# Antibody Fv variants against the thioesterase YigI

Target, the medium/long-chain acyl-CoA thioesterase YigI from Actinomycetota: MPGQAIDDLTAWLGLTWESAERVRLTIRPELINPAGLLAGPVAYAMVDYSMGSALWQQRSKGERIATIGISINYVQTARGGDVICESVVDRRNDRVAVLRSEVHHEDGRLLATAVGSFAIFPRERLRGFERGPAFPNA

Starting Fv: VH: EVQLLESGGGLVQPGGSLRLSCAVSGITYDISYMNWVRQAPGKGLEWIGIIGSGGGTQYATWAKGRFTISRDNSKNTVYLQMNSLRAEDTAVYYCARLRVDYRFGSYIDLWGQGTLVTVSS VL: DIQMTQSPSSVSASVGDRVTITCQSSPSENNIDVSWYQQKPGKAPKLLIYEYDDLESGVPSRFSGSGSGTDFTLTISSLQPEDFATYYCGGGPTFLQPGTFGGGTKVEIK

Predicted structure:
Amino acid sequence: MPGQAIDDLTAWLGLTWESAERVRLTIRPELINPAGLLAGPVAYAMVDYSMGSALWQQRSKGERIATIGISINYVQTARGGDVICESVVDRRNDRVAVLRSEVHHEDGRLLATAVGSFAIFPRERLRGFERGPAFPNA
Amino acid sequence: EVQLLESGGGLVQPGGSLRLSCAVSGITYDISYMNWVRQAPGKGLEWIGIIGSGGGTQYATWAKGRFTISRDNSKNTVYLQMNSLRAEDTAVYYCARLRVDYRFGSYIDLWGQGTLVTVSS
Amino acid sequence: DIQMTQSPSSVSASVGDRVTITCQSSPSENNIDVSWYQQKPGKAPKLLIYEYDDLESGVPSRFSGSGSGTDFTLTISSLQPEDFATYYCGGGPTFLQPGTFGGGTKVEIK
Repeated sequence: MPGQAIDDLTAWLGLTWESAERVRLTIRPELINPAGLLAGPVAYAMVDYSMGSALWQQRSKGERIATIGISINYVQTARGGDVICESVVDRRNDRVAVLRSEVHHEDGRLLATAVGSFAIFPRERLRGFERGPAFPNA
Repeated sequence: EVQLLESGGGLVQPGGSLRLSCAVSGITYDISYMNWVRQAPGKGLEWIGIIGSGGGTQYATWAKGRFTISRDNSKNTVYLQMNSLRAEDTAVYYCARLRVDYRFGSYIDLWGQGTLVTVSS
Repeated sequence: DIQMTQSPSSVSASVGDRVTITCQSSPSENNIDVSWYQQKPGKAPKLLIYEYDDLESGVPSRFSGSGSGTDFTLTISSLQPEDFATYYCGGGPTFLQPGTFGGGTKVEIK
């Protein structure tokens, strides 16, 4: 359900959270690439958002997070149905976290795997920008 | 500045329906997520639901089925349709902006002045 | 759904007093951004503090927030005449949780 108030991209994708570590998406025609297959960027978005929410669930007071990098390998394709992404925080300290994800079709097929790293930093670094829009003026 | 103005409140009989509007004015590109919140006389604040710029909604469990949030982006207006109204729905109804601060941080930072709905025979 | 239990329901205090209001969230396994709001009679709520301890622009420094885990506190270090109002804690909505508010704390002149 897009009513989870994350942002417009998750709403448009139809991304829903079953837990902080697990997201689901129903494949629609708008998400299909020219070859007739689920577009790779969709699976990447599922990975990035579920890694982010998994780490966010474990945050300490005043922590903020940002993606450093994600490496994704596409293993199998899909044309329709539901896709599920599960992410795990493998290890973290006060500055970085390492995560992994698997993307599965509802029929059990493995569609993608990923590893990622996230920066962890104090909210104080953002103090001058915490309330302003993140977007360019216009 | 961004300003929120609710309208459409008034007296309605039990079982009736009413549609509230929330007009958004000022610099508006950051109105992606808009909430409805109500406050019965002498009582606290109660969250009703939220709508995103793409039309996705989420509701409090008690509001599902009777209340529907919609929006018209061409008019910068958000609506609350209320059906099957009861005396306990008497309240001031506020629209409110959700600020999404950095990836997952969020809080309500701007409130309208509210519109009173009275449900009475 | 997240529930916010706020206490006390009211406090009677004098100008210059230190006032402390608490808010407890449940269930404990969710990490939420607690905000604090001030509401004067006949007016809409106004944001004071977000992320449990960050002060909204224009809010006097006598207001402060703190919290850990599920326990959150709003403190007014030296109460002023304009601070007599009702205060609410709030949380969400988020990707997992609907929005919620505490029951409110009325701060009254003694």

The site took in YigI's N-terminal stretch (Q4 to D8), a helix running through D48, S53 and W56, nearby strand residues W17 and I65, and a basic patch that included R59, K61, R64 and R123. The starting Fv set CDR-H2 beside the N-terminal stretch, CDR-H3 and CDR-L3 against the helix, and CDR-L1 and CDR-L2 against the basic patch.

Fv residues are marked heavy or light and numbered sequentially along each chain; unmarked residues belong to the target. Each variant was built on and compared with the baseline, the best design up to that point. All structures and binding outcomes here were computed, and none was measured in an assay.

## Heavy G54D

The predicted effect of heavy G54D was negative. The CDR-H2 glycine had only grazed D8, and with aspartate there the complex could not be modelled with confidence. Repulsion between the two carboxylates, or the loss of glycine's backbone freedom, may have been responsible. The baseline was kept.

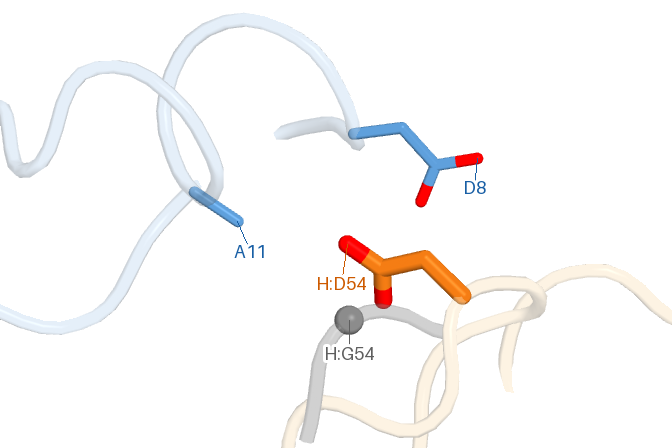
Heavy G54D near D8 and A11, with the old side chain in gray, the new one in orange and target residues in blue. Throughout, dashed lines are the polar contacts of just the one model drawn; the description keeps to bonds found in a majority of the models.

## Heavy G56L

Heavy G56L had a neutral predicted effect. This CDR-H2 glycine had no lasting contact with the target, whereas leucine reached A11. Alanine offers little surface to bury, which may be why the new contact brought no advantage. The mutation was not adopted.

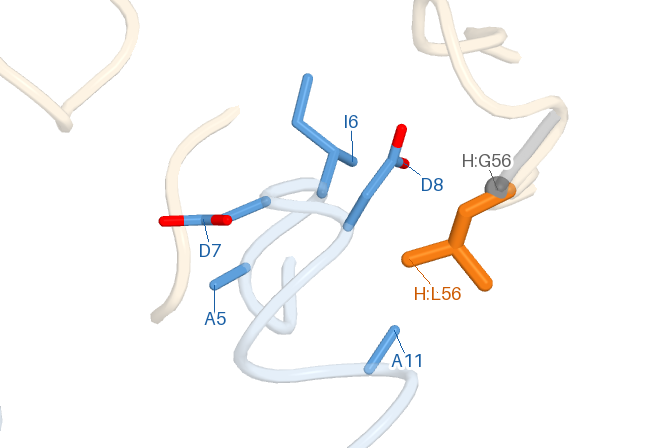
Heavy G56L beside A5 to D8 and A11, with the old binder laid onto the new pose.

## Heavy Y29G + light Y52E + light D53M

Combining heavy Y29G, light Y52E and light D53M had a negative predicted effect. In the baseline, heavy Y29 of CDR-H1 rested on P133, while in CDR-L2 light Y52 lay against K61 and light D53 formed a salt bridge with it. The variant gave no reliable pose and was dropped. Disturbing both partners of K61 was a plausible cause, but the mutations could not be judged separately.

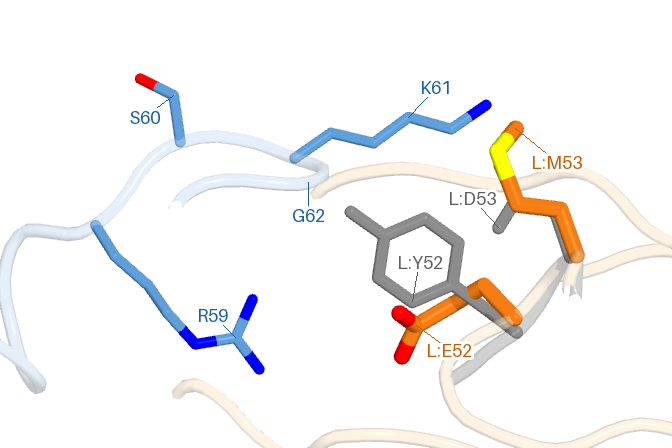
Light Y52E + light D53M near R59, S60, K61 and G62, with the variant laid onto the earlier design's pose.

## Heavy Y29E

With heavy Y29E, the prediction was essentially unchanged. Glutamate gave up the tyrosine's contact with P133 and found no steady replacement. That contact therefore seemed dispensable, which pointed tentatively to the light-chain mutations in the preceding variant, although glycine may behave differently from glutamate. The baseline stood.

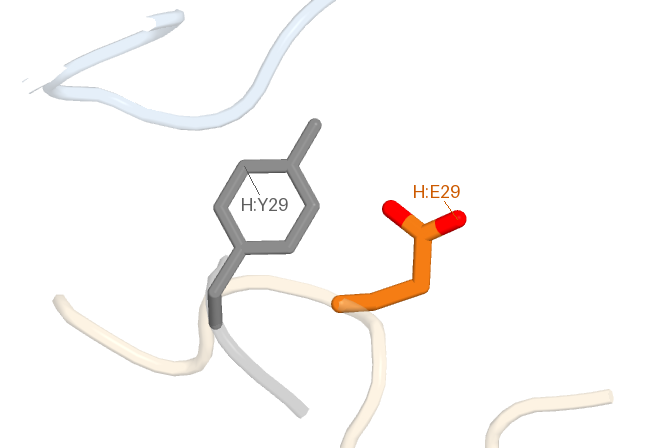
Heavy Y29E, with the old binder laid onto the new pose and no target residue close enough to draw.

## Light Y50E

The predicted effect of light Y50E was negligible. This framework tyrosine had leaned on R131, and glutamate made a salt bridge with the same arginine. An aromatic ring and a carboxylate can both suit arginine, so this looked like an even trade. Tyrosine was retained.

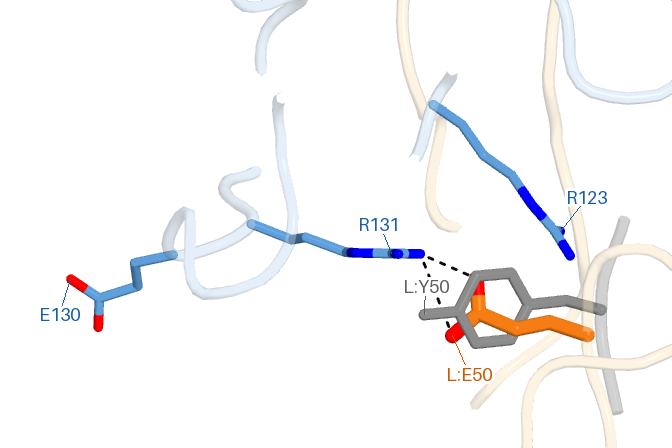
Light Y50E with R123, E130 and R131.

## Light I32L

For light I32L, the predicted effect was strongly positive. The CDR-L1 isoleucine had just brushed R59, but leucine settled against both R59 and K61. Light E51 also gained a salt bridge with K61, while heavy Y102 lost contact with R64 and light L96 with W17.

Leucine branches farther from the backbone than isoleucine, which probably let it fit the long aliphatic stems of these basic residues while leaving their charged tips available. This variant became the baseline.

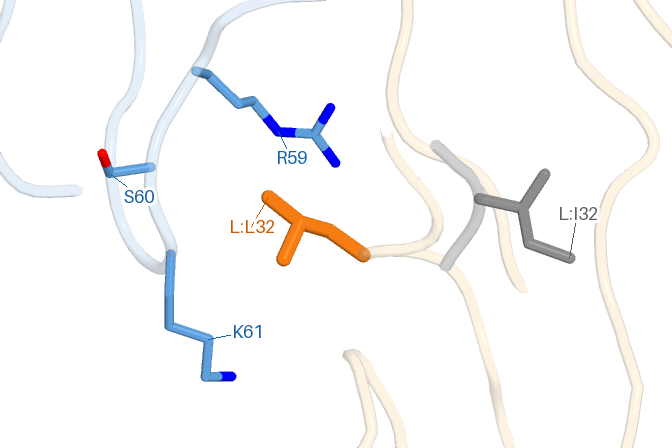
Light I32L against R59, S60 and K61, with the old binder laid onto the new pose.

## Light N30Y

Light N30Y had a negative predicted effect. The CDR-L1 asparagine had hydrogen-bonded to the backbone of Q57 and R59, whereas tyrosine made no stable contact. Heavy D101 also stopped packing against R64. A short amide suits exposed backbone, and the bulky ring presumably could not reproduce that geometry. Asparagine stayed.

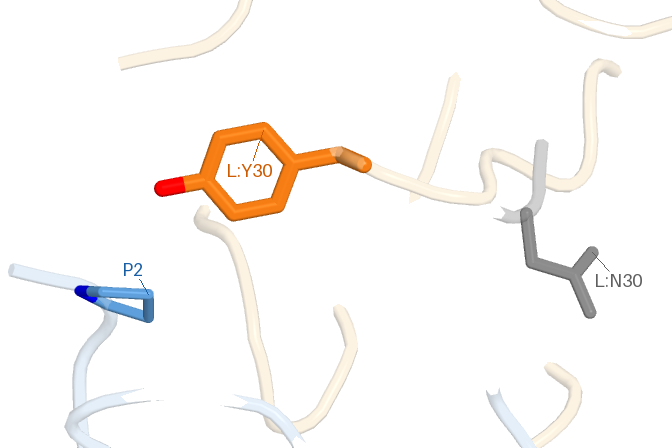
Light N30Y and P2, with the old binder laid onto the new pose.

## Heavy G52F

A positive predicted effect followed from heavy G52F. Where the CDR-H2 glycine had scarcely reached D8, phenylalanine lay along A5, I6, D7 and D8. The backbones of heavy G55 and heavy G56 gained hydrogen bonds to D8, and heavy F104 gained contact with I65. In exchange, heavy Y33 let go of I6 and light F95 lost a backbone hydrogen bond to G3.

The ring seemed to fill a gap beside the N-terminal stretch and help seat the loop around D8. The mutation was carried forward.

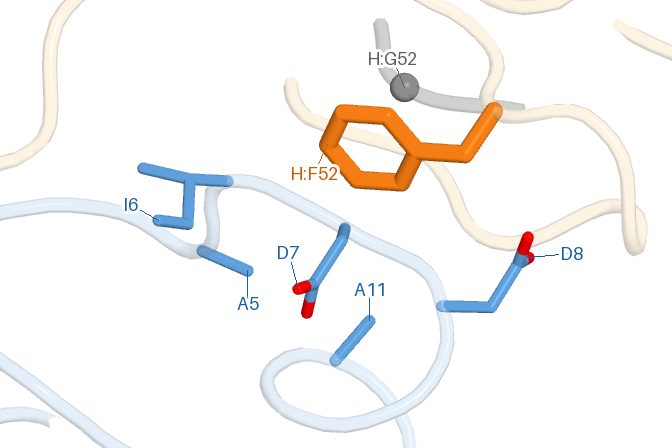
Heavy G52F alongside A5, I6, D7, D8 and A11.

## Heavy Q58R + heavy D101I + heavy Y102D

Together, heavy Q58R, heavy D101I and heavy Y102D had a positive predicted effect. In CDR-H2, the glutamine had touched Q4 and A5; arginine stayed against Q4 and hydrogen-bonded to the A5 backbone. In CDR-H3, heavy I101 gave up the aspartate's salt bridge with R64, but still packed there and made a hydrogen bond to it through its own backbone. Heavy D102 met W56 and hydrogen-bonded to the I65 backbone, where the baseline's tyrosine had only skimmed I65.

Heavy F104 also reached Y49, while light N30 lost its bond to R59, and light L32 and light D53 lost packing against K61. A closer CDR-H3 fit may have outweighed those losses, though no single mutation could be credited. All three entered the baseline.

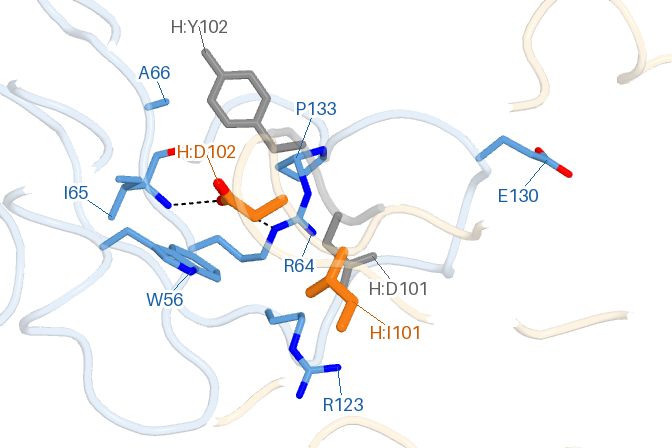
Heavy Y102D + heavy D101I among target residues including W56, R64, I65 and A66.

## Light Q97Y

The predicted effect of light Q97Y was negative. Neither residue held a steady target contact at this CDR-L3 position. Neighbouring light L96 left S19, while CDR-L1 picked up contacts with W56, R59 and S60. These changes did not clearly explain the result, and the variant was set aside.

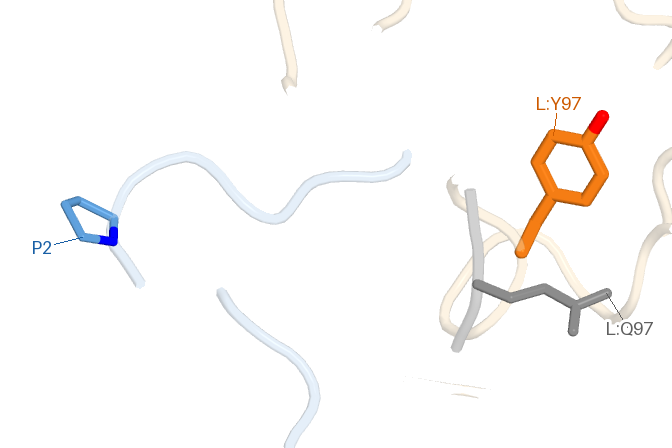
Light Q97Y near P2.

## Heavy G55S + heavy R58E + light L96I

The combination of heavy G55S, heavy R58E and light L96I was predicted to be neutral. Heavy S55 preserved the backbone hydrogen bond to D8. Heavy E58 kept the arginine's contact with Q4 and bond to the A5 backbone, and also packed against A5. Light I96 left S19 and only grazed M1 and G3.

The pose shifted: light N30 gained contacts with Q57 and R59, and light F95 gained a backbone bond to Q4 but lost W56. A positive charge did not seem essential at heavy 58, though opposing effects could have cancelled. The baseline was unchanged.

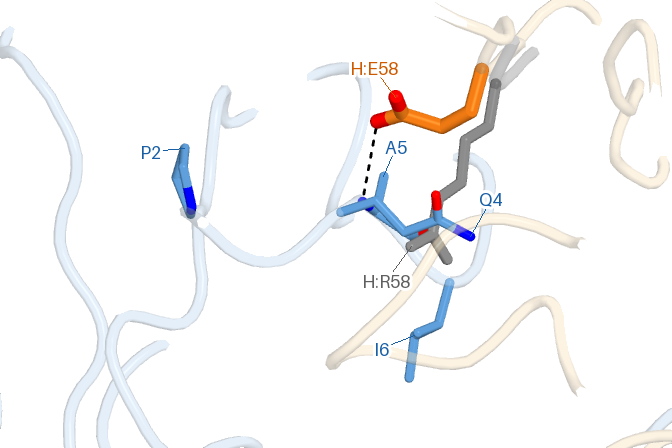
Heavy R58E beside P2, Q4, A5 and I6.

## Heavy S32D + heavy R103G + light F95L

For heavy S32D, heavy R103G and light F95L together, the predicted effect was strongly negative. Heavy 32, in CDR-H1, had no steady contact before or after. Glycine at heavy 103 removed the arginine's salt bridge with D48 and its packing against Y49, which heavy F104 also lost. Light L95 kept W17 and S53 and added I6, but lacked the phenylalanine's reach to A20 and W56.

Small gains by light N30 and light L96 did not compensate. Losing a charge pair and an aromatic ring at the helix probably mattered most, although neither was tested alone. None of the mutations was kept.

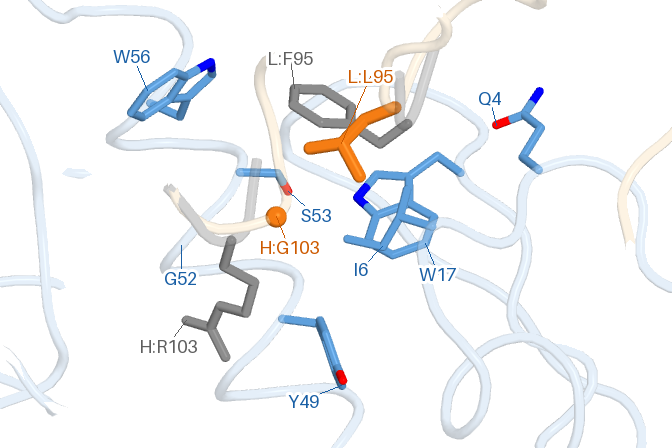
Light F95L + heavy R103G near target residues including I6, W17, Y49, S53 and W56.

## Heavy S32D + heavy F104L + light E51L

Heavy S32D, heavy F104L and light E51L had a large negative predicted effect. Heavy D32 again made no lasting contact. Heavy F104 had nestled among I6, Y49, G52, S53, W56 and I65, but leucine retained only W56, and heavy D102 lost its hold on W56 and I65. Light L51 gave up the glutamate's contacts with K61 and its salt bridge to R123, keeping to R123 through packing and a backbone hydrogen bond. Light D53 switched its salt bridge from K61 to R123.

An underfilled pocket and poorer charge pairing were likely causes, but heavy S32D, shared with the preceding variant, could not be excluded. The baseline remained.

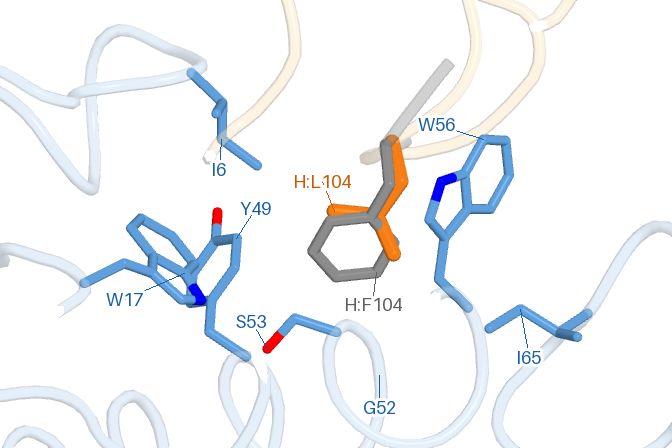
Heavy F104L amid I6, W17, Y49, G52, S53, W56 and I65.

## Heavy L98D

Heavy L98D produced no appreciable predicted effect. Neither leucine nor aspartate engaged the target from this CDR-H3 position, which probably explained the tolerance. Leucine was retained.

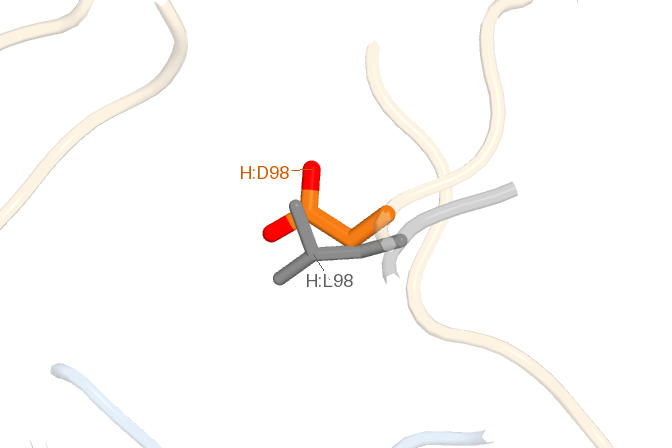
Heavy L98D, with no target residue near enough to be drawn.

## Final design

The best design carried light I32L and heavy G52F + Q58R + D101I + Y102D. It was predicted to bind far better than the starting Fv, with a confidently modelled interface.

Final Fv: VH: EVQLLESGGGLVQPGGSLRLSCAVSGITYDISYMNWVRQAPGKGLEWIGIIFSGGGTRYATWAKGRFTISRDNSKNTVYLQMNSLRAEDTAVYYCARLRVIDRFGSYIDLWGQGTLVTVSS VL: DIQMTQSPSSVSASVGDRVTITCQSSPSENNLDVSWYQQKPGKAPKLLIYEYDDLESGVPSRFSGSGSGTDFTLTISSLQPEDFATYYCGGGPTFLQPGTFGGGTKVEIK

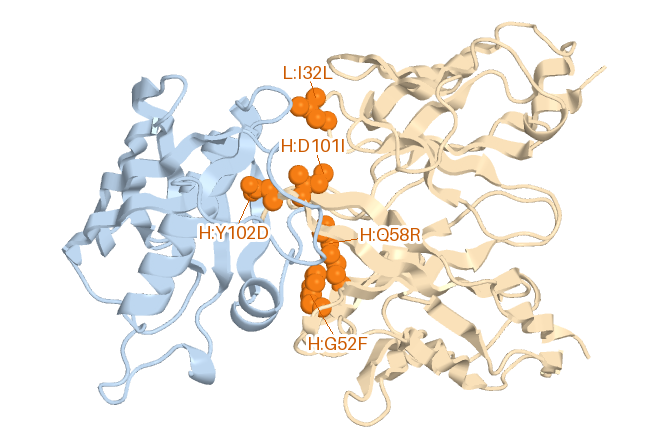
The final complex, with the target in pale blue, the binder in pale orange and side chains that differ from the start as orange spheres.

## What YigI wants from a binder

At the helix, the predictions favored aromatic rings at heavy 104 and light 95 and an arginine at heavy 103 facing D48, although these were only tested in combinations. Heavy I101 and heavy D102, adopted with heavy R58, extended that contact along R64 and I65. At the N-terminal stretch, the predictions favored phenylalanine at heavy 52 and a CDR-H2 backbone free to hydrogen-bond to D8. At the basic patch, they favored leucine at light 32 against R59, supported by carboxylates at light 33, 51, 53 and 54.

The predictions argued against aspartate at heavy 54, tyrosine at light 30 or 97, and combinations that shrank the helix-facing side chains or removed acidic partners of K61 and R123. An extra contact with A11 or a new salt bridge to R131 brought no predicted gain.